User: The target is dihydroxyacetone kinase from Mycoplasma sp. NEAQ87857, possibly just one domain of it.

Target sequence: MRYLMVNIMIVSHSYHLAKGLAKLLEDVKTTNVFIIDYSGGLDVETIGTDYVDINTKVNNLLTANNNDLIIICDLGSSIMTSEMVIDGLDLNNQQRVMIAKTPFVEGGFVAVGLSSVCDTVADLYMKMVEQLPIIK

Starting minibinder: HSEDEEERREERRELMRVFIEAMDELFEEEMEILERELEQAEKNGNPGEAERIAKEIKERKPNFKKFVAKLMEEFEEELQ

Predicted structure:
């Protein structure tokens, strides 16, 4: 039986897109051992990324349990802001976090399905790229 | 017995259809955002950015359709 899994953070520059994907993934999640959270937009109506919100939620996910964390981004400023958040973590926490270079919607679905059979984010990402193309 | 099993299979198929429709809607929303960013890059005279976004849209649409088709195929196999 697996005691560690991988938490999932959904980051988009659209509030509705981030929330919509996170809620859809919550519907297919079969365990409470890993956690899904999301951040999108500067606010509900404004396109952009909120560094403070992303940083807060990433740190909360890293302290909620001992799980690693994968960040699923739509593109553009979401990736850049998430990289800035990771760069601000201490080295131990940096090793627990990866940004998936996979498609946004497809990546979220694959991550939820695979998290329960992976105990590190590196293993999860390796399995994800077996099923999905890498976006550059 | 077998009537109950068939009824449960049909309920799962309906849930899968609803799930796929939700995925399609999210993907279309993502593509609309990329299309807006493409228009903005063209308007701002940034052809490198516009080319990169246009290439992503072109590649993402058929890849998403393949992903959904594979997902539906795997789902039907599990119903057997």
């Amino acid at each position: 039986m697996r005691y560690l899994m991988v938490n999932i953070m959904i980051v988009s520059h659209s509030y509705h897109l981030a929330k919509g994907l996170a809620k859809l993934l919550e519907d297919v999640k079969t365990t409470n051992v890993f956690i899904i959270d999301y951040s999108g937009g500067l606010d509900v109506e404004t396109i952009g990324t909120d560094y403070v919100d992303i940083n807060t939620k990433v740190n909360n996910l890293l302290t909620a349990n001992n799980n690693d964390l994968i960040i699923i981004c739509d593109l553009g400023s979401s990736i850049m802001t998430s990289e800035m958040v990771i760069d601000g973590l201490d080295l131990n926490n940096q090793q627990r976090v990866m940004i998936a270079k996979t498609p946004f919607v497809e990546g979220g679905f694959v991550a939820v399905g695979l998290s329960s059979v992976c105990d590190t984010v590196a293993d999860l990402y390796m399995k994800m790229v077996e099923q999905l193309p890498i976006i550059k | 017995h077998s009537e109950d099993e068939e009824e449960r299979r049909e309920e799962r198929r309906e849930l899968m259809r609803v799930f796929i429709e939700a995925m399609d809607e999210l993907f279309e929303e993502e593509m609309e955002i990329l299309e807006r960013e493409l228009e903005q890059a063209e308007k701002n005279g940034n052809p490198g950015e516009a080319e990169r976004i246009a290439k992503e849209i072109k590649e993402r649409k058929p890849n998403f359709k393949k992903f959904v088709a594979k997902l539906m195929e795997e789902f039907e196999e599990e119903l057997q």

Expert: All structures and binding outcomes here are predictions, with no measured affinities behind them.

User: What does E30D do in the binder's first helix?

Expert: This mutant is predicted to bind worse. Like the glutamate, D30 rests against target L17 and F104, but its carboxylate sits near target D74, where repulsion is a likely cost. Binder I33 and E37 also trade target H13 for L75.

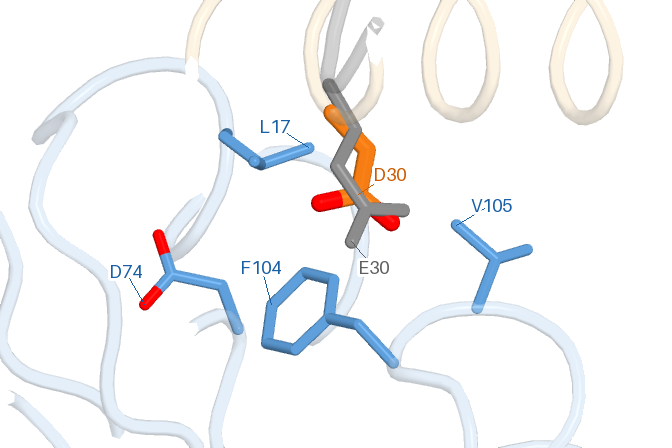
E30D beside target L17, D74 and F104, with the old side chain gray, the new one orange and the target blue. Dashes in these pictures mark polar contacts in a single prediction; the discussion ignores those that don't recur across predictions.

User: And E56N, in the second helix?

Expert: Predicted affinity is lower. E56 leans on target L75, whereas the shorter asparagine only grazes target I135. Binder I33 and E37 lose target H13 too, so the cost may extend beyond the mutated position.

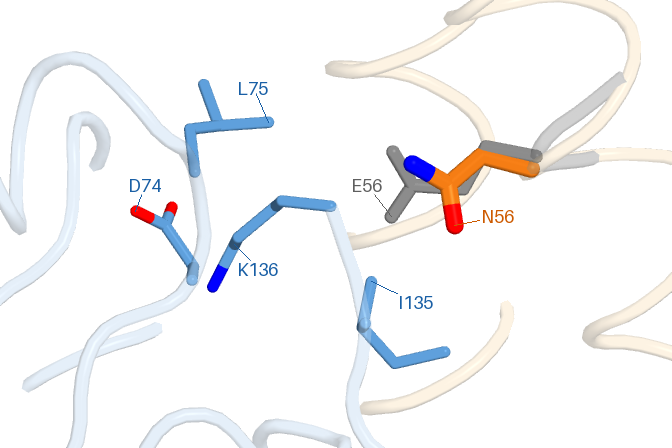
E56N with target D74, L75 and I135.

User: What about F19Y, L26V, E56K and N63H together?

Expert: They are predicted to weaken binding. Y19 gains a hydrogen bond to the target D27 backbone but leaves target L24 and F109. V26 keeps target L21 and reaches V105, giving up L17, G20 and L24. K56 and H63 make only glancing contacts. Lost hydrophobic contact is a plausible cause, though no single mutation can be blamed.

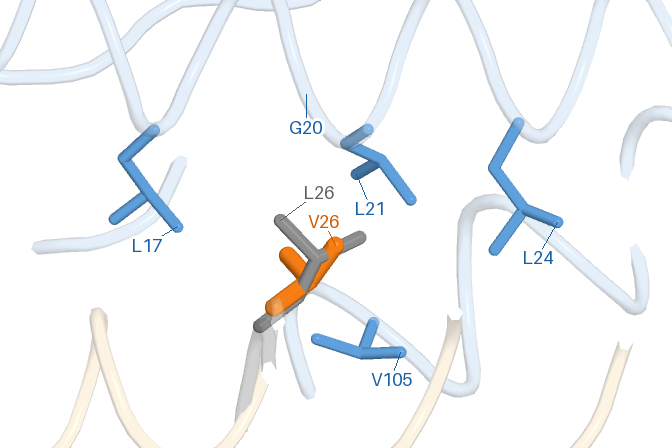
L26V among target L17, G20, L21, L24 and V105.

User: How does F19H fare?

Expert: It is predicted to bind better, so it becomes the parent sequence. H19 keeps the phenylalanine's contacts with target L24 and V28 and adds a hydrogen bond to target D27, while binder M23 takes over at target F109. A ring with polar nitrogens seems to suit this partly greasy, partly acidic spot. The gain comes even though binder E37 loses its hydrogen bond to target H13.

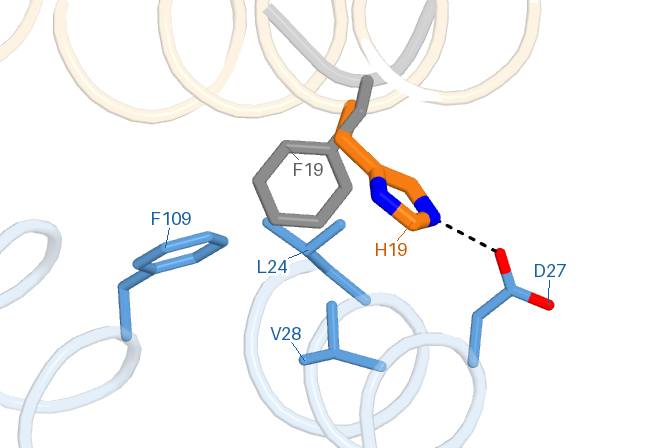
F19H with target L24, D27, V28 and F109.

User: What happens with R60E?

Expert: Predicted affinity is far lower, and the binder has no reliable placement. R60, in the second helix, lies against target P103 and forms a salt bridge with target E106. Reversing the charge probably turns that attraction into repulsion.

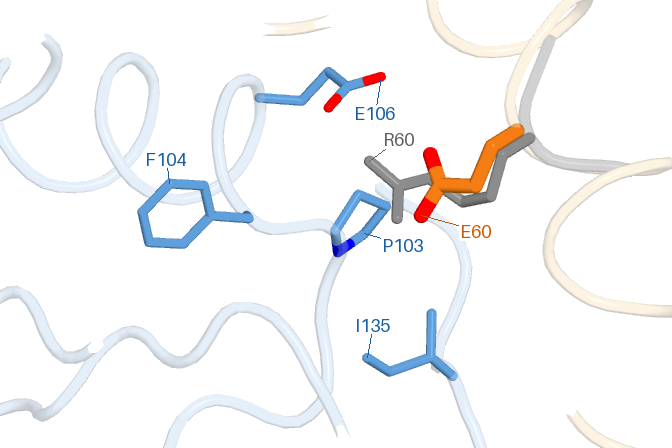
R60E near target P103, E106 and I135.

User: And N63H by itself?

Expert: Predicted binding is essentially unchanged. N63 only brushes target P133, while histidine settles against it and hydrogen-bonds to target E106. These added contacts bring no clear benefit, and the parent sequence stays.

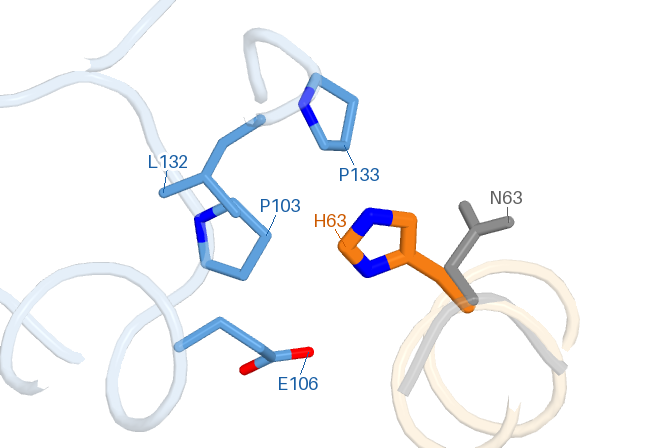
N63H with target E106 and P133.

User: What about F27L, R52H, R60M and F67Q?

Expert: This mutant is predicted to bind far worse, and its position on the target is uncertain. In the parent sequence, F27 and R52 have little or no target contact. The likelier costs are losing R60's salt bridge and replacing F67's ring, which covers target E106, V110 and L132, with a polar amide. Their effects cannot be separated here.

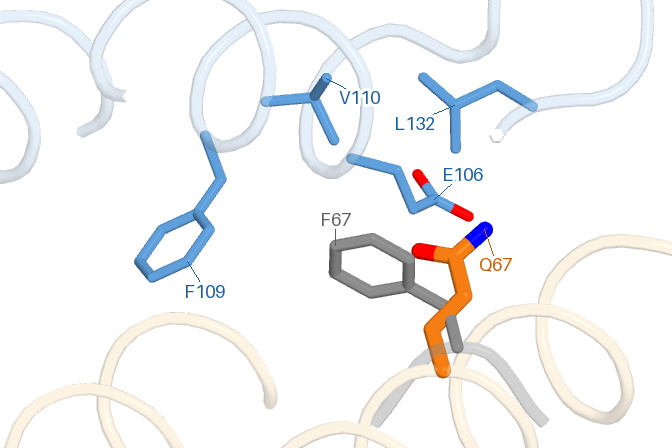
F67Q laid onto the parent's pose, with target E106, F109, V110 and L132.

User: Does E29D matter?

Expert: It leaves predicted affinity about the same. The shorter acid in the first helix hardly reaches target L17, and binder I33 slips off that leucine too. Both contacts appear dispensable.

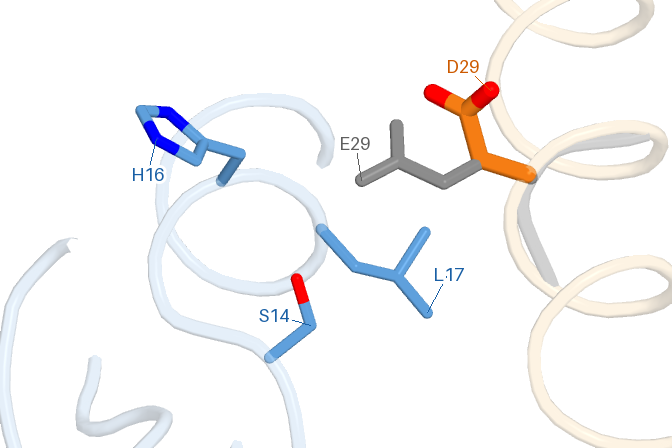
E29D near target S14, H16 and L17.

User: What does E37H do?

Expert: The mutant is predicted to bind about as well as the parent sequence. Histidine fits against target H13 and L75, which glutamate only skims, but the closer fit yields no evident gain.

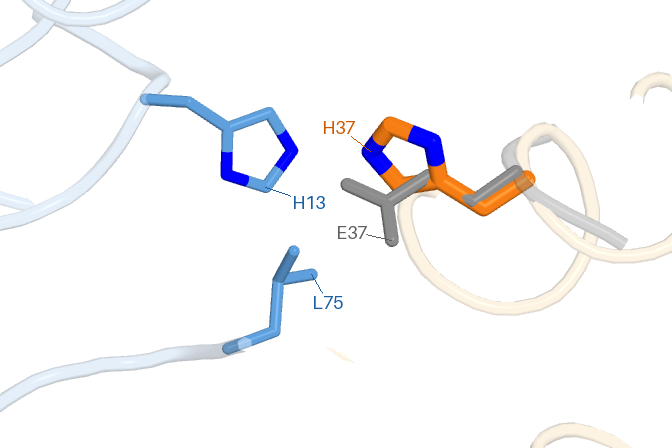
E37H with target H13 and L75.

User: And E56H?

Expert: Predicted affinity holds steady. In this parent sequence, E56 has only a faint contact with target I135. Histidine firms it up, and binder I33 meets target S14, with little net effect.

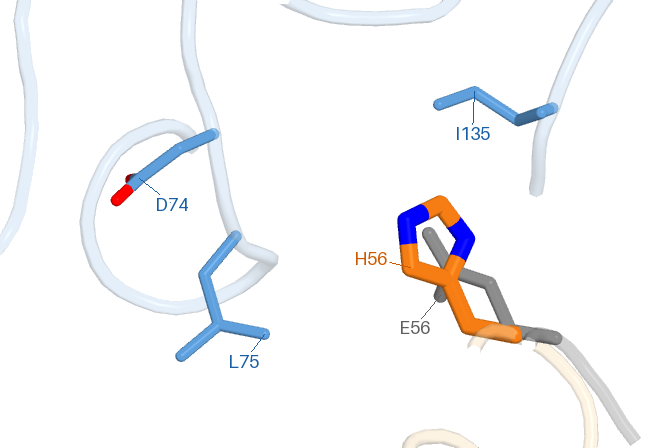
E56H near target D74, L75 and I135.

User: How about L26N?

Expert: It is predicted to weaken binding greatly. L26 nestles among L17, G20, L21 and L24 on a target helix, a nonpolar surface with little to satisfy an amide. The binder shifts, N26 ends up at target D74, and binder H19 loses target L24. This suggests that the leucine anchors the first helix.

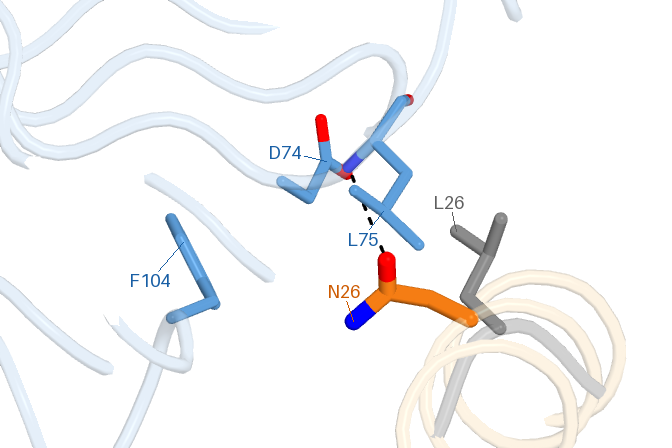
L26N with target D74, L75 and F104, the old binder laid onto the new pose.

User: What about I33T?

Expert: Predicted binding hardly changes. Isoleucine touches target L17, whereas the smaller, more polar threonine is only loosely near target L17 and L75. This position seems to carry little of the load.

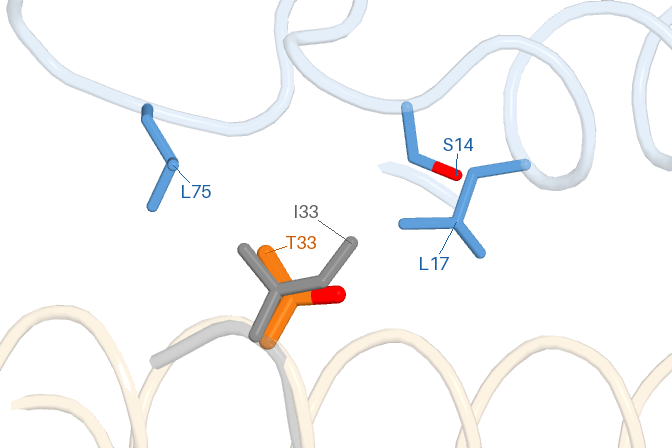
I33T with target S14, L17 and L75.

User: And F27L, L34I, E56Q and F67V together?

Expert: Predicted affinity is similar to that of the parent sequence. L27 still grazes target V105, I34 keeps target L75, and Q56 has no lasting contact. V67 holds target E106 and L132 but loses V110. A ring at 67 is thus not essential in this combination, although new contacts from binder I33 and E37 might mask a cost.

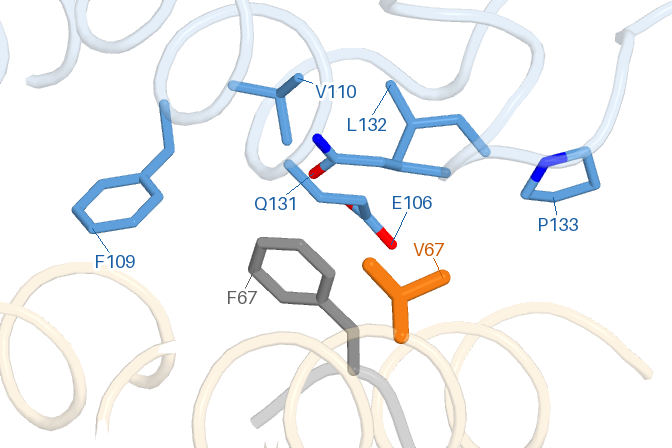
F67V with target E106, V110 and L132.

User: What does F67M do alone?

Expert: It is predicted to bind worse. Methionine keeps target E106 but loses both V110 and L132. Since valine retains L132 in the previous mutant, contact with that leucine may matter, though the accompanying mutations blur the comparison.

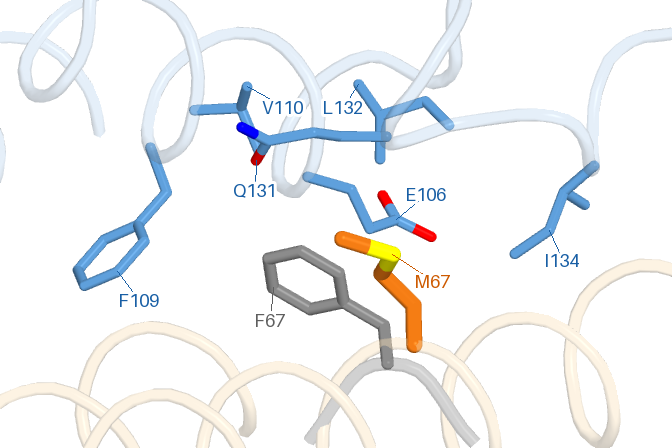
F67M with target E106, V110 and L132.

User: How do I33Q, R60L, F64I and L71V fare?

Expert: Predicted affinity falls sharply, and no dependable binding position emerges. The mutations remove R60's salt bridge, shrink F64 against target E106 and L71 against target F109, and put a polar residue beside target L17. Disturbing the second helix at several points could explain this, but the individual shares are unknown.

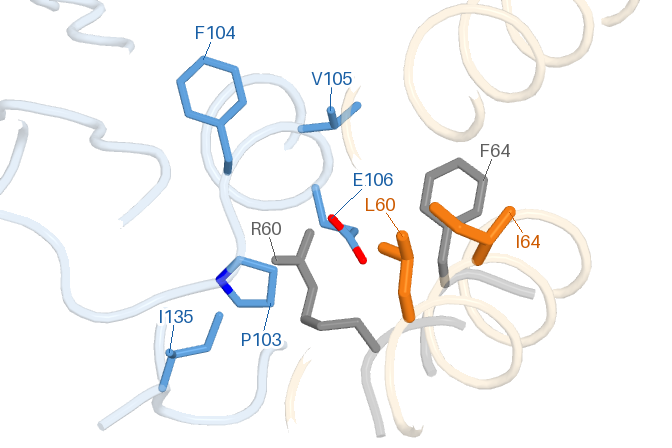
R60L and F64I laid onto the parent's pose, near target P103, V105 and E106.

User: And R60V alone?

Expert: This mutant is predicted to bind much worse. Valine cannot pair with target E106, and the binder adopts a different orientation, with V60 against target H16 and E45. Even without a charge reversal, losing the arginine appears to unseat this parent sequence.

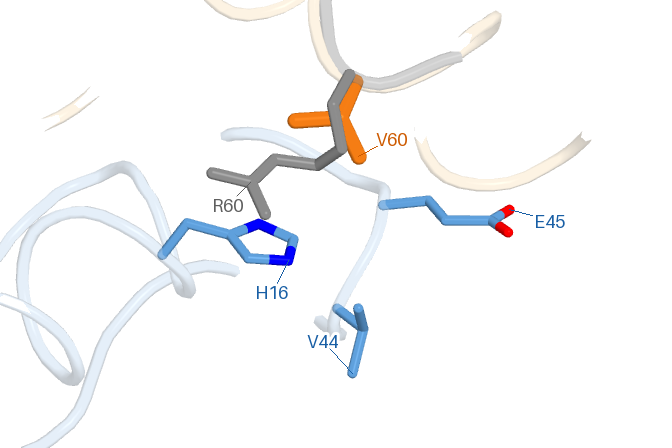
R60V with target H16, V44 and E45, the old binder laid onto the new pose.

User: What about E30H, E37L, R60N and N63H?

Expert: Together they are predicted to strengthen binding, and this mutant becomes the parent sequence. H30 keeps target L17 and F104, removes an acid near target D74 and hydrogen-bonds to that residue's backbone. L37 lies against target H13 and I47. N60 gives up the salt bridge, but H63 hydrogen-bonds to target E106. Although N63H alone is neutral, it may compensate here for the missing arginine. No single mutation can take the credit.

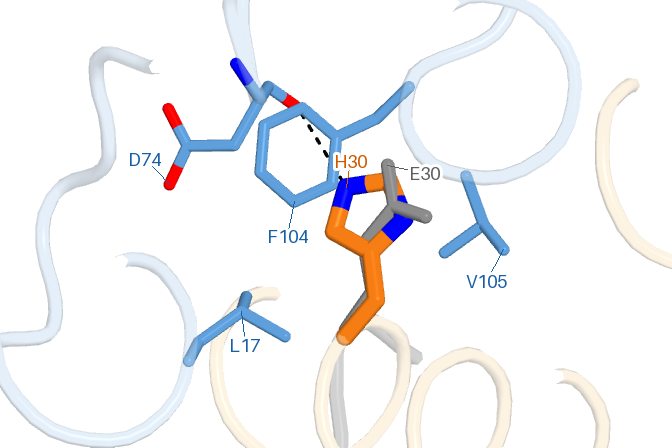
E30H with target L17, D74 and F104.

User: Which design is best overall, and what does this target want?

Expert: The best carries F19H, E30H, E37L, R60N and N63H, and is predicted to bind far better than the start.

Final sequence: HSEDEEERREERRELMRVHIEAMDELFEEHMEILERLLEQAEKNGNPGEAERIAKEIKENKPHFKKFVAKLMEEFEEELQ

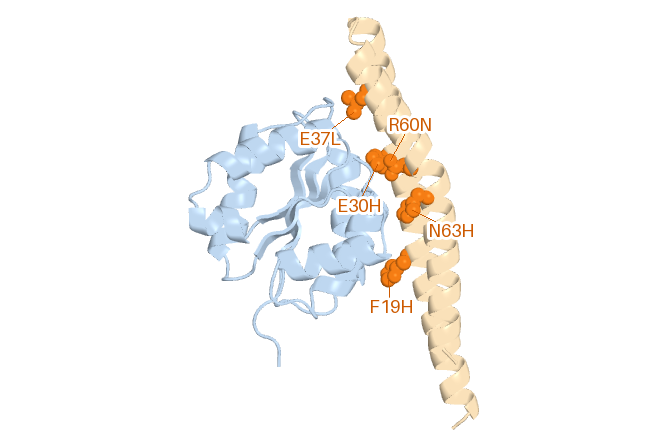
The final complex, with the target pale blue, the binder pale orange and side chains that differ from the start as orange spheres.

On the binder's first helix, the predictions favor leucine at 26, filling the nonpolar patch around target L21 and L24, and histidine at 19, combining hydrophobic contact with a hydrogen bond to target D27. Near target D74, they disfavor aspartate at binder position 30, while histidine there belongs to the best combination.

On the second helix, they favor a hydrogen-bond donor for target E106, either R60 or, in the final combination, H63 alongside N60. They also favor a hydrophobic residue at 67 that reaches target L132, as phenylalanine does. Binder F64 and L71 contact target E106 and F109, but neither is tested alone.

Binder positions 29, 33 and 37 tolerate the single mutations tried, while 56 gives mixed results. The predictions argue against a polar residue at 26, methionine at 67, and an acidic or nonpolar replacement for R60 that leaves target E106 without a partner.